**Computed redesign of a nanobody against a NifU N-terminal domain-containing protein from Nevskiales**

The target was the NifU N-terminal domain-containing protein, a NIF system iron-sulfur cluster assembly protein, from Nevskiales; proteins of this family act as scaffolds on which such clusters are built. The binder was a 112-residue nanobody.

Target sequence: MSIEHGIDPANPFDYPQPIWSRFERCVGEAAERAGRFADGTPGVAEGRAGTPAARSVLELQLRFDGERVADARFRAYGCPSSIAVGSWIADWSIGRSASELAGLNARQLREVLEIPEDRAHCALMGEDAIKALLARRSQSSTQT

Starting binder sequence: EVQLVESGGGLVQAGGSLRLSCVASGITIGNHRMAWYRQPPGNERDWVATIYQVFTVYADSVKGRFTVSRDNAKNTLYLQMNSLEPEDTATYYCWDKANDIWGQGTLVTVSS

Structures and changes in binding alike were computed, by a model that scored predicted interfaces, and nothing was measured. Residues were numbered sequentially along each chain, not by an antibody scheme. Each candidate was compared with the template, the best design so far.

In the starting model, the site on the target combined a helix (Trp20 to Val27), the loop before it (Pro12, Phe13, Tyr15), the Gly28-Glu29 turn and a second helix carrying Pro80 and Ile83. The binder approached mainly through CDR2. Its Phe55 sat among target Pro12, Phe13, Tyr15, Trp20, Phe23 and Pro80. Binder Tyr52 lay against Phe23 and Ile83 and hydrogen-bonded to the backbone of Gly78, and binder Thr50 did likewise with the backbone of Val27. Binder Arg33 (CDR1), Trp47 (framework), Val54 and Val57 completed the contact.

1. Once Thr56Asp/Val57Trp was made, the binder was predicted to grip the target far more loosely than the template did, which was kept. In CDR2, Val57 had rested on target Phe23, Glu24 and Val27, while Thr56 only grazed Ala10. The model could not place the edited binder reliably. The bulk of Trp57 or the charge of Asp56 may have been at fault; the pair was not separated.

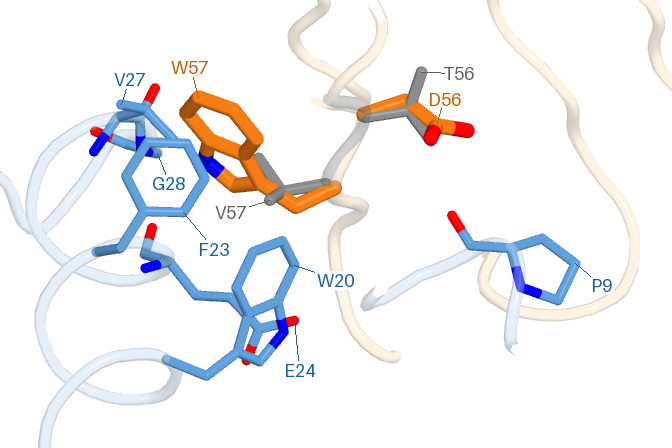
Close-up of Val57Trp and Thr56Asp laid onto the earlier design's pose, with the old side chains gray, the new ones orange and target residues, including Phe23, Glu24 and Val27, blue. Only one of the repeated predictions is pictured each time, with dashes for its possible hydrogen bonds; the discussion ignores those that don't recur across predictions.

2. Entry Phe55Ile/Thr56Arg — predicted effect: strongly unfavorable for binding; the template stayed. Phe55 had filled the pocket formed by target Pro12, Phe13, Tyr15, Trp20, Phe23 and Pro80. With Ile55 and Arg56 no dependable placement was found. Loss of the aromatic ring was a plausible cause, though Arg56 could have contributed.

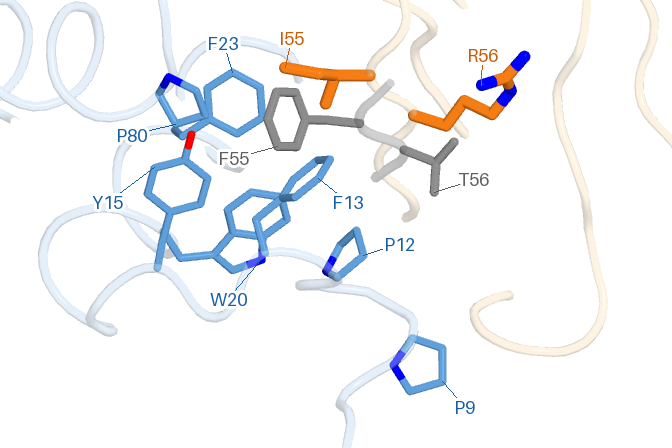
Close-up of Phe55Ile and Thr56Arg, with target residues including Phe13, Trp20, Phe23 and Pro80.

3. Binding to the target under Phe55Val was predicted to be severely impaired, and the edit was dropped. Here position 55 changed alone, and again the binding mode was lost from the model. Val is smaller than Phe and has no ring, so it probably filled the same aromatic pocket poorly.

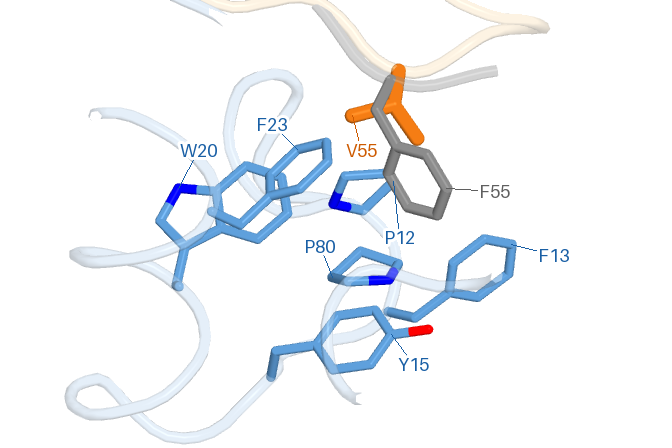
Close-up of Phe55Val laid onto the earlier design's pose, with target Pro12, Phe13, Tyr15, Trp20, Phe23 and Pro80.

4. The interface with the target after Phe55Tyr/Lys97Tyr was plausibly more stable, by a clear predicted margin, and both edits entered the template. Tyr55 kept the contacts with target Phe13, Tyr15, Trp20, Phe23 and Pro80, giving up only Pro12. In CDR3, Lys97 had made no lasting contact, whereas Tyr97 lay against target Ala34 and Arg75. The added aromatic surface at 97 may have helped, but the two edits were not tested apart.

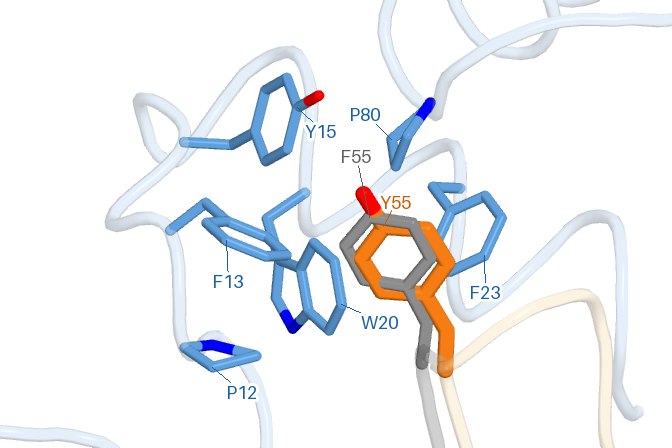
Close-up of Phe55Tyr, with target Pro12, Phe13, Tyr15, Trp20, Phe23 and Pro80.

5. LOG variant=Tyr55Leu/Tyr97Leu outcome: binder predicted to be far looser than the template, which was unchanged. Tyr55 had occupied the aromatic pocket and Tyr97 had covered target Ala34 and Arg75; with Leu at both, the model gave no trustworthy pose. Leu is greasy but not aromatic, which probably suited the pocket badly, as Ile and Val had; the share due to position 97 was unknown.

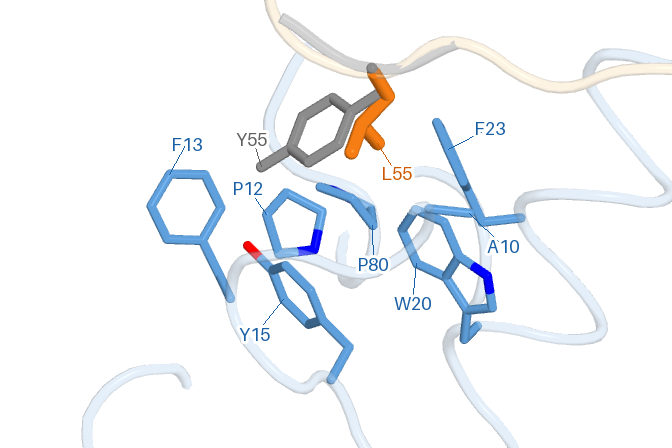
Close-up of Tyr55Leu laid onto the earlier design's pose, with target residues including Phe13, Tyr15, Trp20, Phe23 and Pro80.

6. Once Tyr52His was made, the binder was predicted to hold the target much more loosely than the template did, and the edit was rejected. Tyr52, in CDR2, had lain against target Phe23 and Ile83 and hydrogen-bonded to the backbone of Gly78. None of this survived in a reliable model. His is smaller and more polar than Tyr, so it probably could not replace both roles.

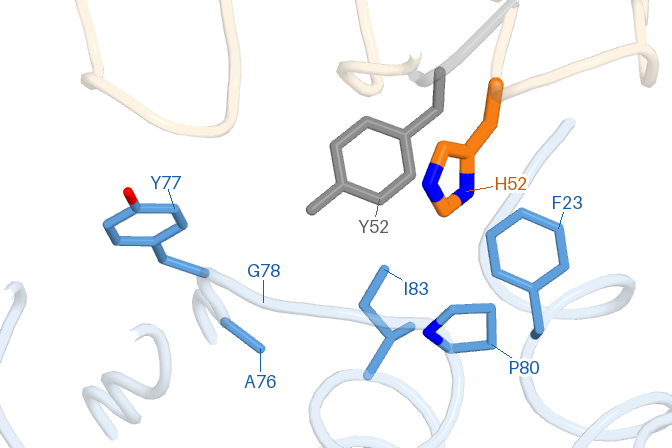
Close-up of Tyr52His, with target residues including Phe23, Tyr77, Gly78 and Ile83.

7. Entry Arg33Asp/Tyr97Phe — predicted effect: strongly unfavorable for binding; the template stood. Arg33, in CDR1, had rested on target Val27, and Tyr97 on Ala34 and Arg75. The binder could no longer be positioned convincingly. Arg33Asp reversed a charge and Tyr97Phe removed only a hydroxyl, so the former was the likelier culprit, without proof.

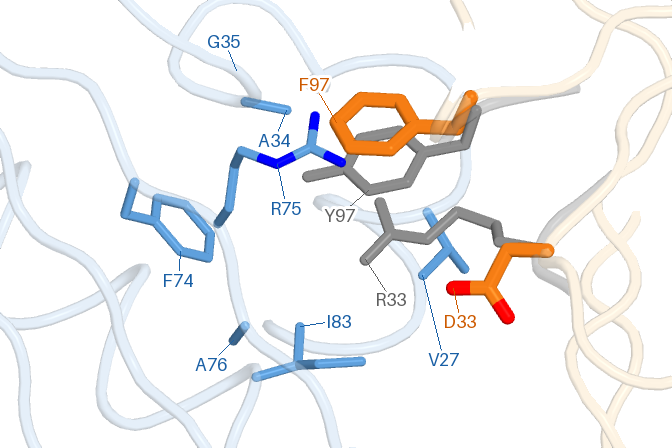
Close-up of Tyr97Phe and Arg33Asp laid onto the earlier design's pose, with target residues including Val27, Ala34 and Arg75.

8. Binding to the target under Tyr52Ile was predicted to be severely impaired, and the template was retained. The same contacts with target Phe23, Ile83 and the Gly78 backbone were at stake, and again no secure binding mode emerged. Ile offers a nonpolar surface but cannot form a side-chain hydrogen bond, which probably mattered.

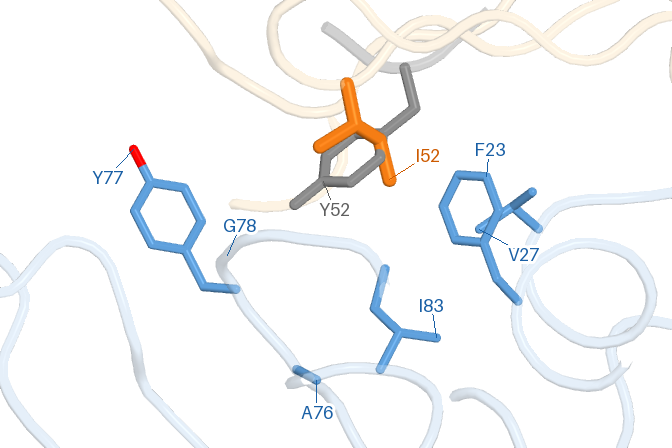
Close-up of Tyr52Ile, with target residues including Phe23, Val27, Gly78 and Ile83.

9. The interface with the target after Gln53His/Val57Lys was plausibly far less stable, according to the model, and neither edit was kept. In CDR2, Gln53 had hydrogen-bonded to the backbone of target Gly78, and Val57 had lain against Glu24 and Val27. Both contacts disappeared with the pose. A Lys near Glu24 might have been expected to help, so the contacts did not settle which edit did the harm.

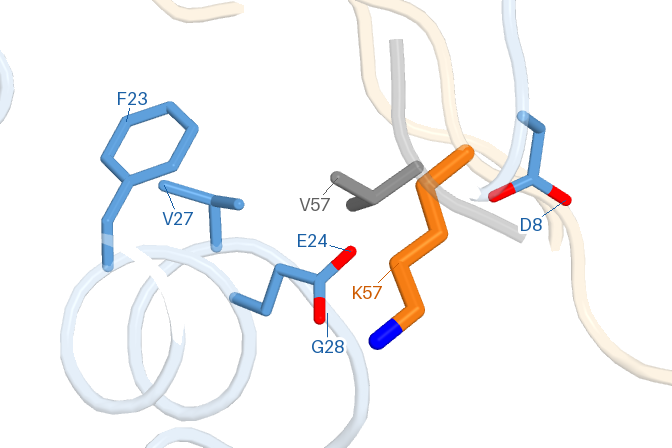
Close-up of Val57Lys, with target residues including Phe23, Glu24 and Val27.

10. LOG variant=Val54Leu/Tyr97Pro outcome: binder predicted to be far looser than the template, which was kept. Val54, in CDR2, had made only slight contact with target Phe13, while Tyr97 had covered Ala34 and Arg75. No credible placement remained. Pro97 removed the aromatic side chain and stiffened the loop, a likely cause, though Val54Leu was not excluded.

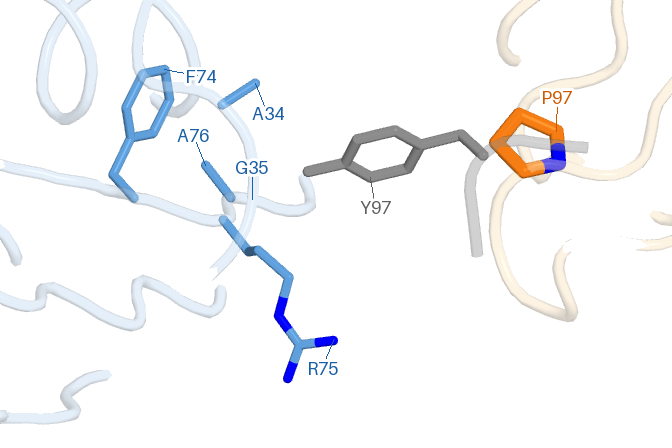
Close-up of Tyr97Pro, with target residues including Ala34, Phe74, Arg75 and Ala76.

11. Once Val57Ile/Ala98Trp was made, the binder was predicted to grip the target clearly more tightly than the template did, and both edits were carried forward. Ile57 kept Glu24 but lost Val27. In CDR3, Ala98 had only brushed target Arg75; Trp98 covered Glu59, Arg75 and Ala76, and its backbone hydrogen-bonded to Arg75. Binder Tyr52 also gained target Tyr77. The large new surface at 98 probably accounted for most of the gain, though the edits came together.

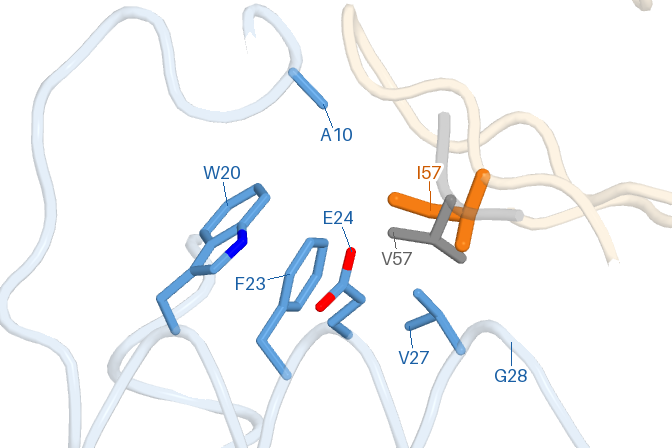
Close-up of Val57Ile, with target residues including Trp20, Phe23, Glu24 and Val27.

12. Entry Thr50Val — predicted effect: strongly unfavorable for binding; the template was unchanged. Thr50, in CDR2, had both touched target Val27 and hydrogen-bonded to its backbone. Val50 kept the first contact and lost the second. Since Val is close to Thr in size, the missing hydrogen bond was the probable reason.

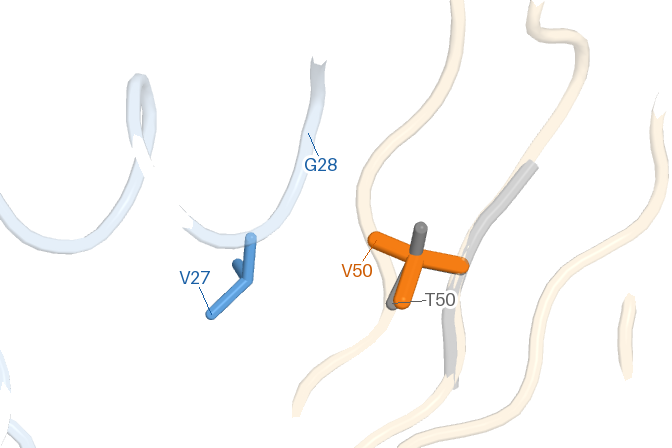
Close-up of Thr50Val, with target Val27 and Gly28.

13. Binding to the target under Thr56Tyr was predicted to be clearly improved, and the edit joined the template. The contacts did not show why: Thr56 had only grazed target Ala10, and Tyr56 did no more.

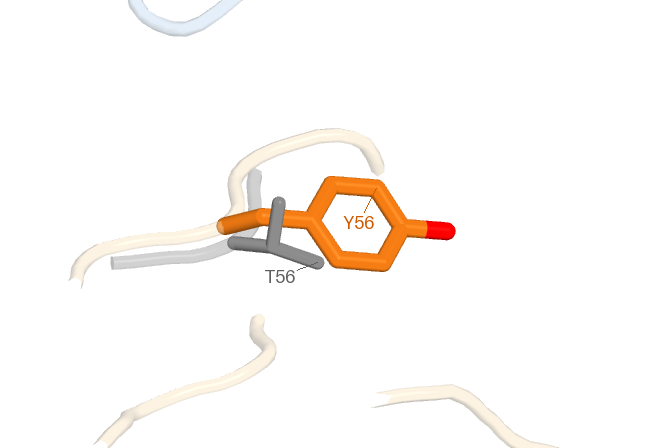
Close-up of Thr56Tyr, with no target residue close enough to be drawn.

14. The interface with the target after Thr50Ala/Tyr55Trp was plausibly far less stable in the model's estimate, and both edits were discarded. Trp55 reached more of the pocket than Tyr55 had, adding target Phe13, Tyr15 and Cys79. Ala50, however, lost the hydrogen bond to the Val27 backbone and nearly all contact with that residue. That loss probably outweighed the wider aromatic contact, as Thr50Val had suggested, but Trp55 was never judged alone.

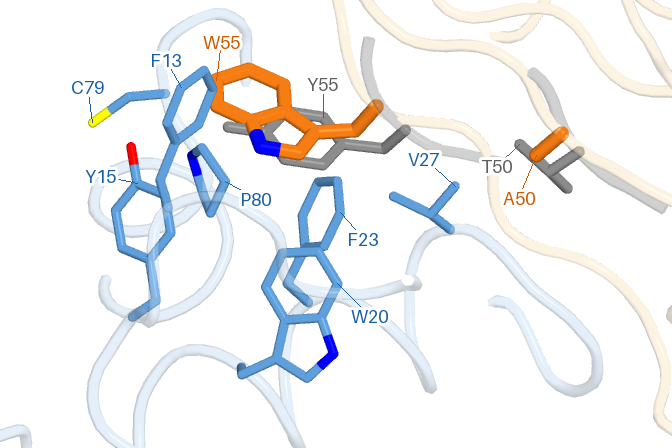
Close-up of Tyr55Trp and Thr50Ala, with target residues including Trp20, Phe23, Val27 and Pro80.

15. LOG variant=His32Asn outcome: binder predicted to be clearly tighter than the template, and the edit was adopted. His32, in CDR1, had made no lasting contact, and Asn32 made only a faint one with target Tyr77. So slight a change did not explain the gain.

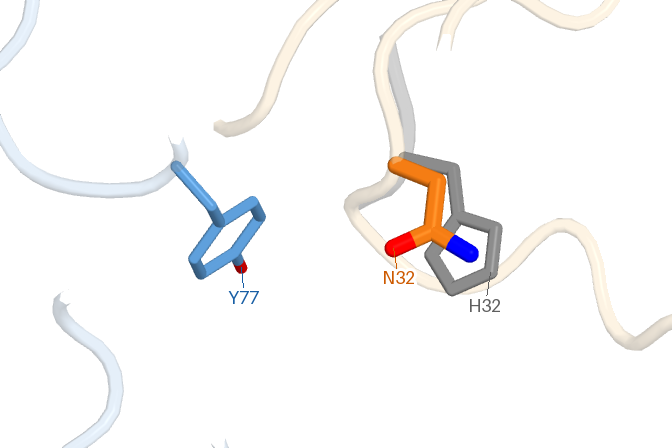
Close-up of His32Asn, with target Tyr77.

16. Once Arg33Ile was made, the binder was predicted to grip the target more loosely than the template did, by a plain margin, and the edit was not kept. Arg33 had hydrogen-bonded to the backbone of target Cys26 and rested on Val27; Ile33 kept only Val27. Elsewhere, binder Tyr37 gained a hydrogen bond to the Gly28 backbone, Tyr55 regained Phe13 and Ile57 gained Phe23. These apparently did not make up for the lost polar contact.

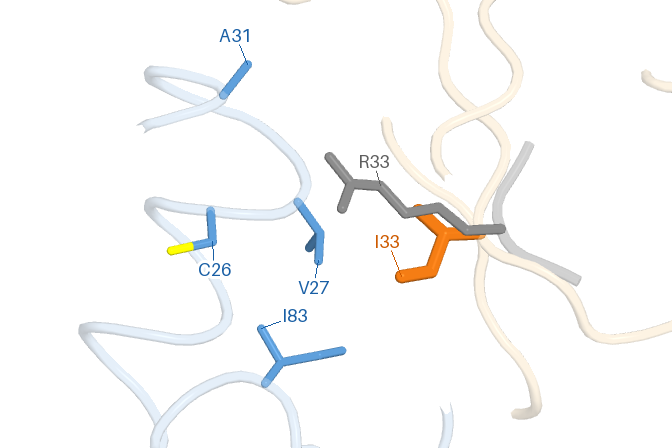
Close-up of Arg33Ile, with target Cys26, Val27, Ala31 and Ile83.

The best design was therefore the template after His32Asn, which carried His32Asn, Phe55Tyr, Thr56Tyr, Val57Ile, Lys97Tyr and Ala98Trp and was predicted to bind far better than the start.

Final binder sequence: EVQLVESGGGLVQAGGSLRLSCVASGITIGNNRMAWYRQPPGNERDWVATIYQVYYIYADSVKGRFTVSRDNAKNTLYLQMNSLEPEDTATYYCWDYWNDIWGQGTLVTVSS

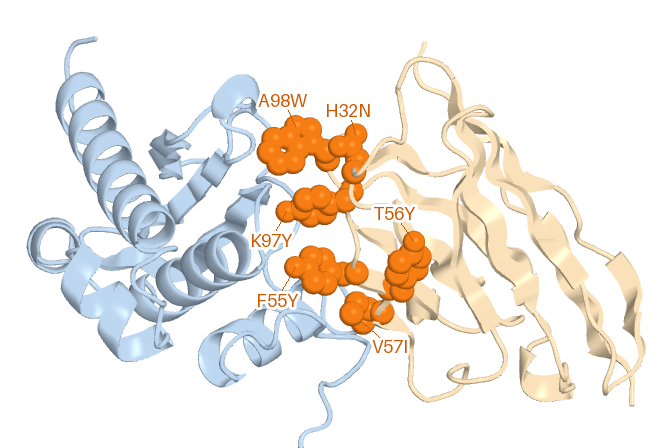
The whole final complex, with the target pale blue, the binder pale orange and the side chains that differ from the start shown as orange spheres.

Overall, the predictions favored a binder that filled the target's pocket of Pro12, Trp20, Phe23 and Pro80 with an aromatic side chain at position 55. Phe and Tyr both served there, Val failed alone, and Ile and Leu failed in pairs. Position 52 favored Tyr, which joined ring contact to a hydrogen bond with Gly78; His and Ile each failed alone. Position 50 favored a small side chain able to hydrogen-bond to the Val27 backbone, and position 33 favored Arg, which reached the Cys26 backbone.

In CDR3, Tyr97 and Trp98 favored broad contact around target Arg75, though each arrived with another edit. Position 57 tolerated Val or Ile, while Trp and Lys appeared only in losing pairs. The gains from Tyr56 and Asn32 were predicted without a visible cause and offer weaker guidance. What the predictions disfavored most clearly was trading the ring at 55 for an aliphatic side chain, or giving up the side-chain hydrogen bonds to the target's backbone at 50 and 33.